# Mutating a nanobody loop against a biotin carboxyl carrier domain

The starting design is a nanobody modelled against a bacterial biotin carboxyl carrier domain-containing protein, with its CDR3 loop lying along the edge of a target strand. All structures and binding changes here come from computer prediction, and none is measured.

Target sequence: MVGTFYRRPAPDRPPFVEIGQDVGPDDAVCLVEVMKLFNTIVAGQAGRIVEICVEDATPVAVGQVLVRIDPAD

Starting nanobody: EVQLVESGGGLVQPGGSLRLSCTTSTSLSSIDNLGWYRQAPGKQRELVASISLGGIIKYADSMKGRFTISRDNARNTVFLEMNNLTTEDTAVYYCNAEIILGGYIVLDYWGQGTQVTVSS

Co-folded model of the target and the binder:
């Protein structure tokens, strides 16, 4: 299944996160749009954003890694 | 949380061999990808080898069959066998565990590293 990766909640809004940013488990990190449905992806674990693997507004496959996090203890 | 402890580093002469071990605090079956990375002074950390939960193995191009990654699920241990070492292999070697959340997020857990020094 193919979707579209977005770094921001809307074109006129700042990105959810930047590389180096600390996040909590419920913090949004990106959106994935699939068949006109927008899914907010949360970090799922407290930690630090170390990589954003895909460019904004880029097609992505199901299971494609989008963000890497170094977890906090 | 996954804790990783490396061992087996040390000083070795060029052409020599070492076997690194990494013991994990959790079952290897709960970790999506296990890997070895290295970082030489002044350089960025680079992949050496990885092995997925399904057994898919990847090596960095520069390893050219000199290194072998393996695992022992019964002992919660991943290994890196290093042969024909050169001074360019001198680095701190880190064990890495990746856990994938929701299909899109990778959590990276790291050990503290073990020093490998190749010198005459």
């Amino acid at each position: 299944m193919v979707g579209t990766f977005y770094r921001r909640p809307a074109p006129d809004r700042p990105p959810f996160v930047e590389i180096g940013q600390d996040v909590g488990p419920d913090d949004a990190v990106c959106l994935v749009e699939v068949m006109k449905l927008f899914n907010t992806i949360v970090a799922g674990q407290a930690g630090r954003i170390v990589e954003i693997c895909v460019e904004d507004a880029t097609p992505v496959a199901v299971g494609q890694v989008l963000v890497r996090i170094d977890p906090a203890d | 949380e996954v804790q990783l402890v490396e061992s087996g580093g040390g000083l070795v002469q060029p052409g020599g061999s070492l076997r690194l071990s990494c013991t994990t605090s959790t079952s290897l079956s709960s970790i999506d990808n296990l890997g070895w990375y290295r970082q030489a002074p002044g350089k960025q950390r680079e992949l050496v080898a990885s092995i997925s939960l399904g057994g898919i193995i990847k090596y960095a191009d520069s390893m050219k069959g000199r290194f072998t990654i393996s695992r022992d699920n019964a002992r919660n241990t991943v290994f890196l066998e290093m042969n024909n070492l050169t001074t360019e292999d001198t680095a701190v070697y880190y064990c890495n565990a990746e856990i994938i959340l929701g299909g899109y997020i990778v959590l990276d857990y790291w050990g503290q590293g073990t020093q490998v020094t190749v010198s005459s």

Numbering runs sequentially along each chain, without an antibody scheme. Binder residues Tyr104, Val106 and Asp108 form backbone hydrogen bonds with the target's Leu66, Val67 and Ile69, much as neighboring strands do in a sheet. Hydrophobic side chains flank this pairing, while the binder's Glu98 and Asp108 form salt bridges with target Arg68. Each step mutates the best design so far, called the template.

## Step 1. What does Y104F/D108N do?

Binder Tyr104 rests against target Ile41 and Leu66, and binder Asp108 pairs with target Arg68 while sitting near the like-charged Asp70. The double mutant is a poorer predicted binder, and the template stays.

The model cannot place it reliably, so there are no new contacts to read. A hydroxyl and a charge disappear together, and either loss could matter.

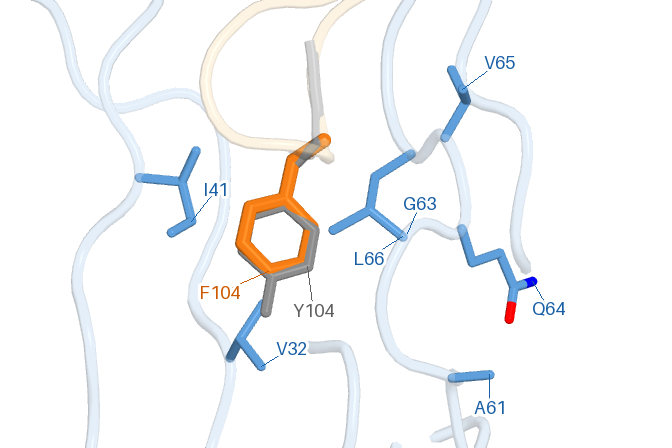
Y104F near target Val32, Ile41 and Leu66, with the old side chain gray, the new one orange and target residues blue. Here and below, any dashes link polar atoms that lie close in one sampled model; only those that persist from model to model count as bonds in the text.

## Step 2. How does I105L fare?

Binder Ile105 nestles among target Ile41, Val67 and Ile69. Leucine here is predicted to be very damaging and is not kept.

No dependable binding mode emerges. Leucine matches isoleucine in size but branches farther from the backbone, so this patch may need a particular shape. Isoleucine's branch at the beta carbon also favors an extended strand.

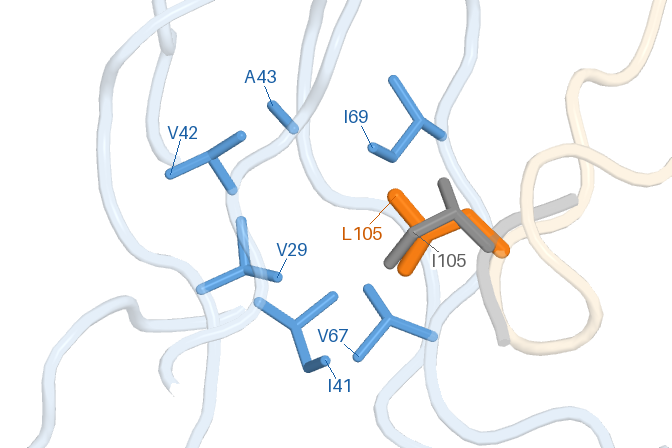
I105L beside target Ile41, Val67 and Ile69.

## Step 3. What happens with V106W?

Binder Val106 touches target Val65 and Arg68, and its backbone bonds to Val67 and Ile69. The tryptophan variant is a much poorer predicted binder and is dropped.

Its placement is uncertain. A large indole ring plausibly lacks room where the two backbones must come close.

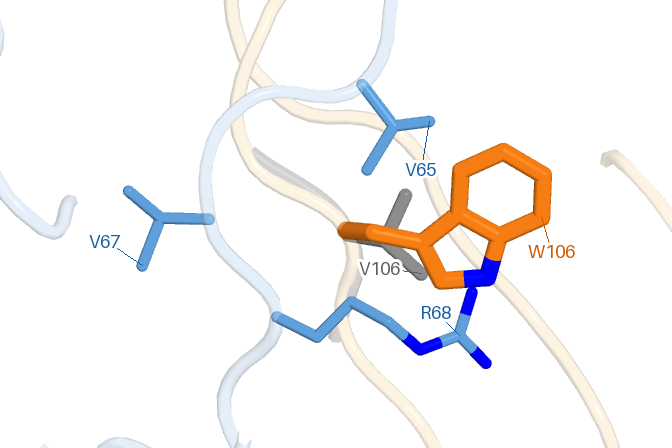
V106W with target Val65, Val67 and Arg68.

## Step 4. What comes of D108V?

Binder Asp108 has its salt bridge to target Arg68, a backbone bond to Ile69 and the acidic Asp70 nearby. Valine is predicted to be advantageous, and D108V enters the template.

Val108 keeps the backbone bond and lies against Arg68. Relief of repulsion from Asp70, together with valine's preference for strands, may outweigh the lost salt bridge.

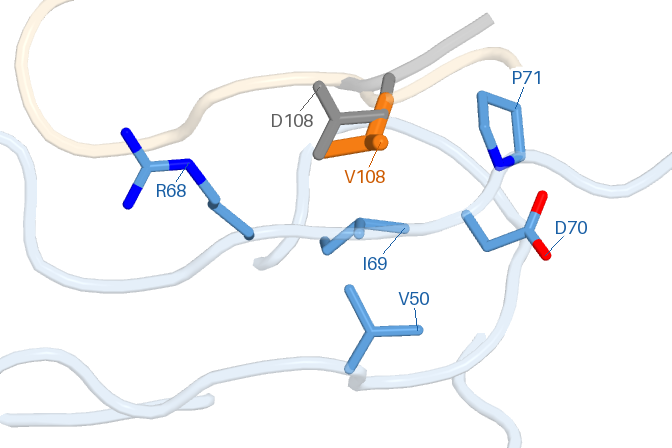
D108V near target Arg68, Ile69 and Asp70.

## Step 5. What does Y104F do alone?

In this template, binder Tyr104 touches target Val32 as well as Ile41 and Leu66. Phenylalanine makes a poorer predicted binder, so tyrosine stays.

Phe104 retains the backbone bonds and the contacts with Ile41 and Leu66, but no longer reaches Val32. The hydroxyl seems to give useful reach, and its loss may have contributed in step 1.

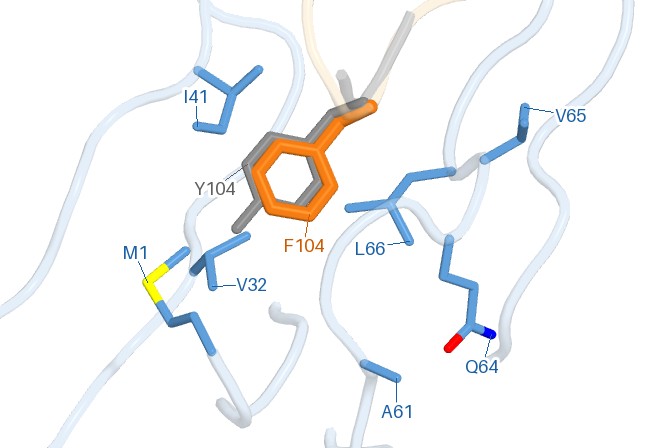
Y104F among target Val32, Ile41 and Leu66.

## Step 6. How does V106A fare?

Binder Val106 still sits against target Val65 and Arg68. The alanine variant is a better predicted binder and becomes the template.

Ala106 gives up Arg68 but keeps Val65 and the backbone bonds, and binder Ile100 now meets Val65 too. Taken with the tryptophan result, this suggests a tight spot where a small side chain lets the loop settle.

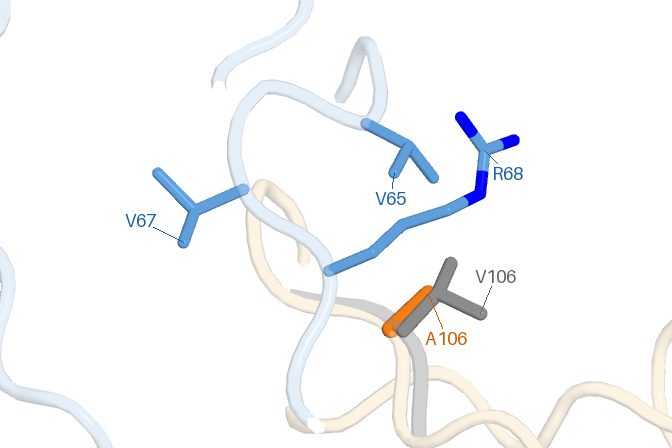
V106A beside target Val65, Val67 and Arg68.

## Step 7. What is the effect of L107Y/V108A?

Binder Leu107 contacts target Gln45, Ile69 and Pro71, while binder Val108 leans on Arg68. The pair is predicted to be strongly damaging and is discarded.

Tyr107 keeps leucine's partners, adds target Ala43 and hydrogen bonds to the backbone of Ala43 and Gln45. Binder Leu101 also gains Gln45, but Ala108 loses Arg68. That loss or the ring's bulk could be responsible, and extra contacts evidently do not guarantee a better prediction.

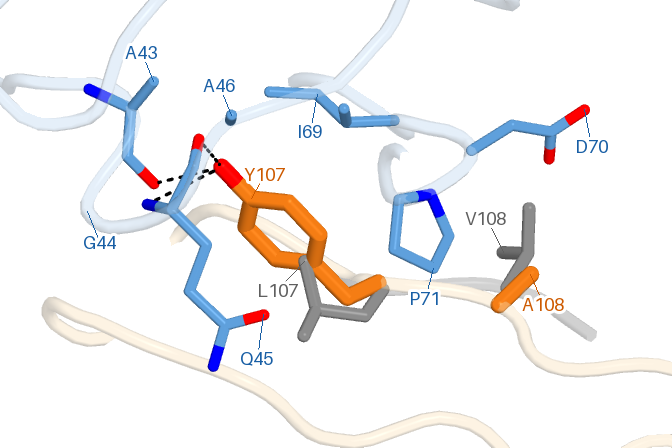
L107Y/V108A with target Ala43, Gln45, Ile69 and Pro71.

## Step 8. What happens with L107E?

Binder Leu107 covers target Ile69 and Pro71, next to Gln45. Glutamate gives a far poorer predicted binder, leaving the template unchanged.

The model finds no trustworthy arrangement. Putting a charge against this largely nonpolar surface probably costs hydration without supplying a charged partner.

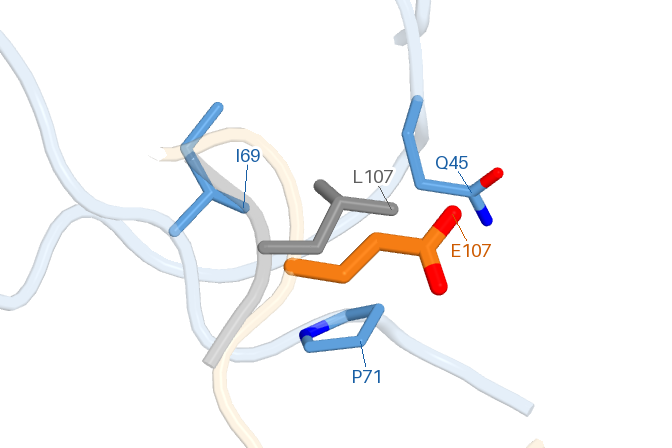
L107E laid onto the template's pose, near target Gln45, Ile69 and Pro71.

## Step 9. What does Y104L/Y109W do?

Binder Tyr104 spans target Val32, Ile41 and Leu66, and binder Tyr109 rests on Pro71. These mutations are predicted to be highly damaging together, and neither is kept.

Leu104 loses Val32 and the backbone bond to Val67. Trp109 still meets Pro71, and binder Ala106 picks up Arg68. Weaker anchoring at 104 would fit step 5, although tryptophan's share cannot be separated.

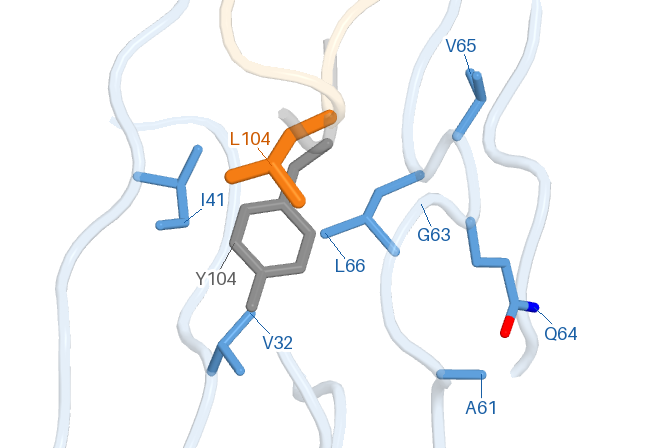
Y104L near target Val32, Ile41 and Leu66.

## Step 10. What comes of G102N/L107I?

Binder Gly102 has no lasting contact with the target, and binder Leu107 touches Gln45, Ile69 and Pro71. This variant is a better predicted binder, and both mutations carry forward.

Asn102 hydrogen bonds to the backbone of target Val42, Ile107 keeps leucine's partners, and binder Ile100 slips away from Val65. The new bond, isoleucine's strand preference or both may account for the gain.

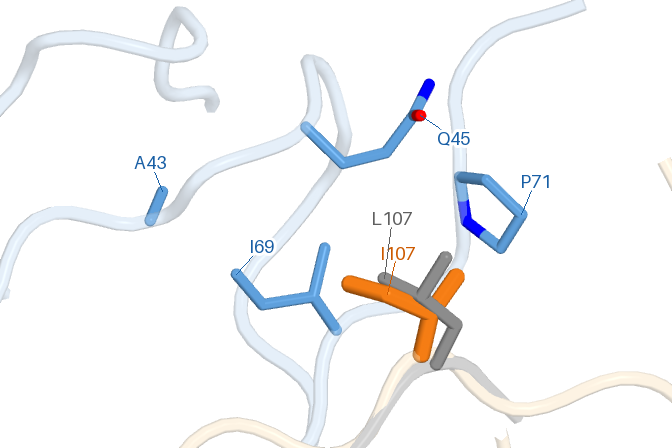
L107I with target Gln45, Ile69 and Pro71.

## Step 11. How does A106L/V108D fare?

Binder Ala106 touches target Val65, and binder Val108 lies on Arg68 with its backbone bonded to Ile69. The combination is predicted to be severely damaging and is set aside.

Leu106 reaches Arg68 and Asp108 restores the salt bridge, but the backbone bond from 108 to Ile69 is gone. Both mutations run against earlier gains, so crowding and charge repulsion may each contribute.

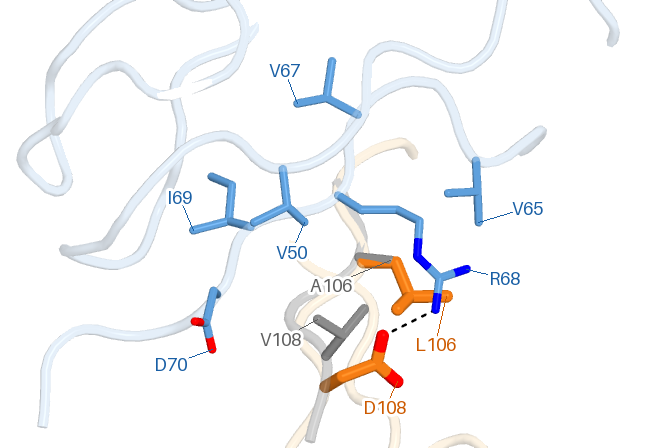
A106L/V108D beside target Val65, Arg68, Ile69 and Asp70.

## Step 12. What is the effect of L101I?

Binder Leu101 lies over target Gly44, in a loop. Isoleucine is predicted to be tolerated with no clear gain, so the template stands.

Ile101 meets the same glycine, and binder Ile100 regains Val65. Glycine offers no side chain to fit around, which may make branching unimportant here.

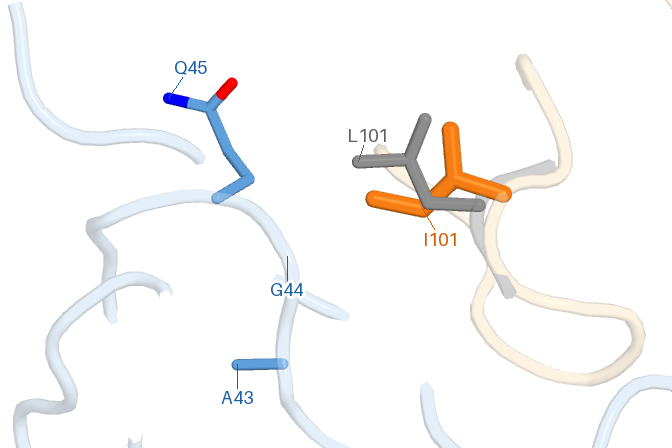
L101I over target Ala43, Gly44 and Gln45.

## Step 13. What happens with L101M?

Binder Leu101 again starts against target Gly44. Methionine is predicted to be about neutral, and leucine is retained.

Met101 makes the same contact, suggesting that this position accepts various medium-sized nonpolar side chains.

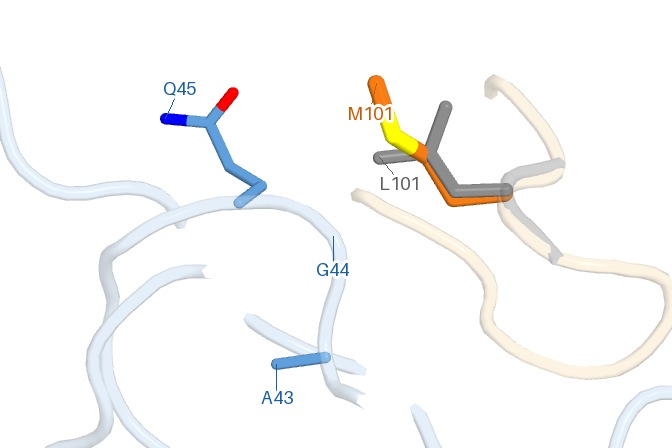
L101M near target Ala43, Gly44 and Gln45.

## Step 14. What does I100V/G103E do?

Binder Ile100 only grazes target Val65, and binder Gly103 brushes Gly63 and Gln64. The double mutant is a much poorer predicted binder and is not adopted.

Val100 and Glu103 make only faint contact with the target, while binder Asn102 loses its bond to Val42. Glycine may allow a turn that positions Asn102, though the shortening at 100 is not tested separately.

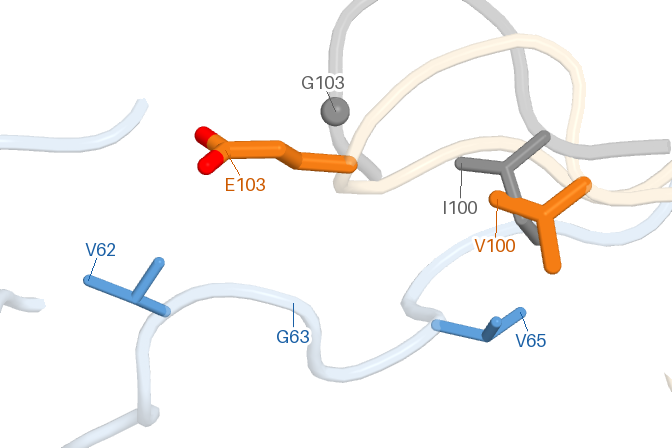
I100V/G103E beside target Val62, Gly63 and Val65.

## Step 15. What comes of I105F/V108N?

Binder Ile105 now touches target Val29 along with Ile41, Val67 and Ile69, and binder Val108 contacts Arg68. The pair is predicted to be very damaging, and the template holds.

The variant has no reliable placement. Phenylalanine may overfill a site that already disfavors leucine, and asparagine may suit the strand less well than valine.

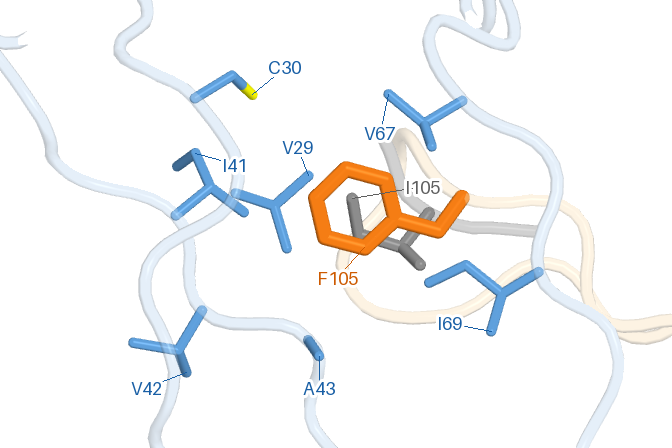
I105F among target Val29, Ile41, Val67 and Ile69.

## Step 16. How does I105P fare?

Binder Ile105 fills that same hydrophobic patch, between residues whose backbones bond to the target. Proline yields a far poorer predicted binder and is not kept.

The predicted arrangement is again uncertain. Proline likely covers less of the patch and bends the backbone where it needs to stay extended.

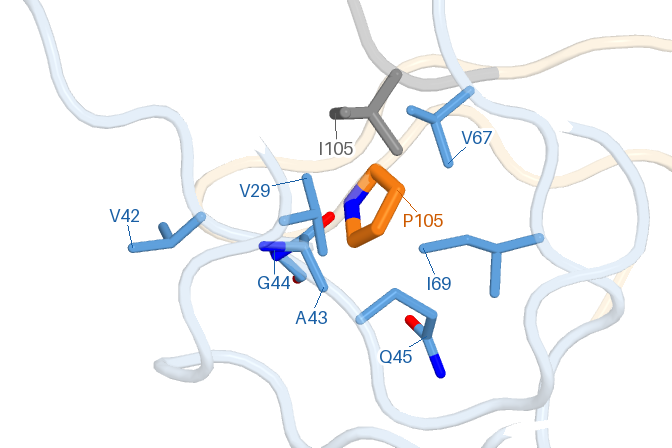
I105P laid onto the template's pose, near target Val29, Val67 and Ile69.

## What does this target want from a binder?

The best design is the template from step 10, carrying G102N/V106A/L107I/D108V. It is a far better predicted binder than the start, and its interface is modelled with confidence.

Final nanobody: EVQLVESGGGLVQPGGSLRLSCTTSTSLSSIDNLGWYRQAPGKQRELVASISLGGIIKYADSMKGRFTISRDNARNTVFLEMNNLTTEDTAVYYCNAEIILNGYIAIVYWGQGTQVTVSS

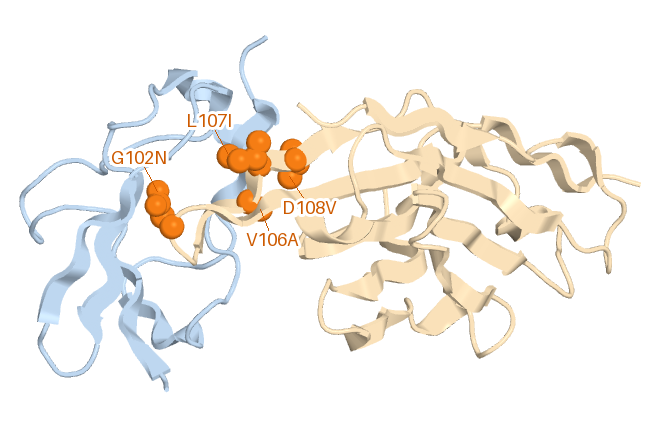
The final complex, with the target pale blue, the binder pale orange and side chains that differ from the start as orange spheres.

The predictions favor an extended CDR3 in which binder positions 104, 106 and 108 pair with the backbone of target Leu66, Val67 and Ile69. They prefer tyrosine at 104, reaching target Val32, and isoleucine at 105, fitting among Val29, Ile41, Val67 and Ile69. Position 106 does best with small alanine, and 108 with uncharged valine, while binder Glu98 supplies the salt bridge to target Arg68.

An aliphatic side chain suits 107, where isoleucine is favored in combination with Asn102 and its bond to the backbone of target Val42. Position 101 accepts leucine, isoleucine or methionine. Gly103 and Tyr109 seem worth keeping, though each is changed only alongside another mutation.

The predictions argue against reshaping 105, shortening 104, adding bulk at 106, or placing an acid at 107 or 108.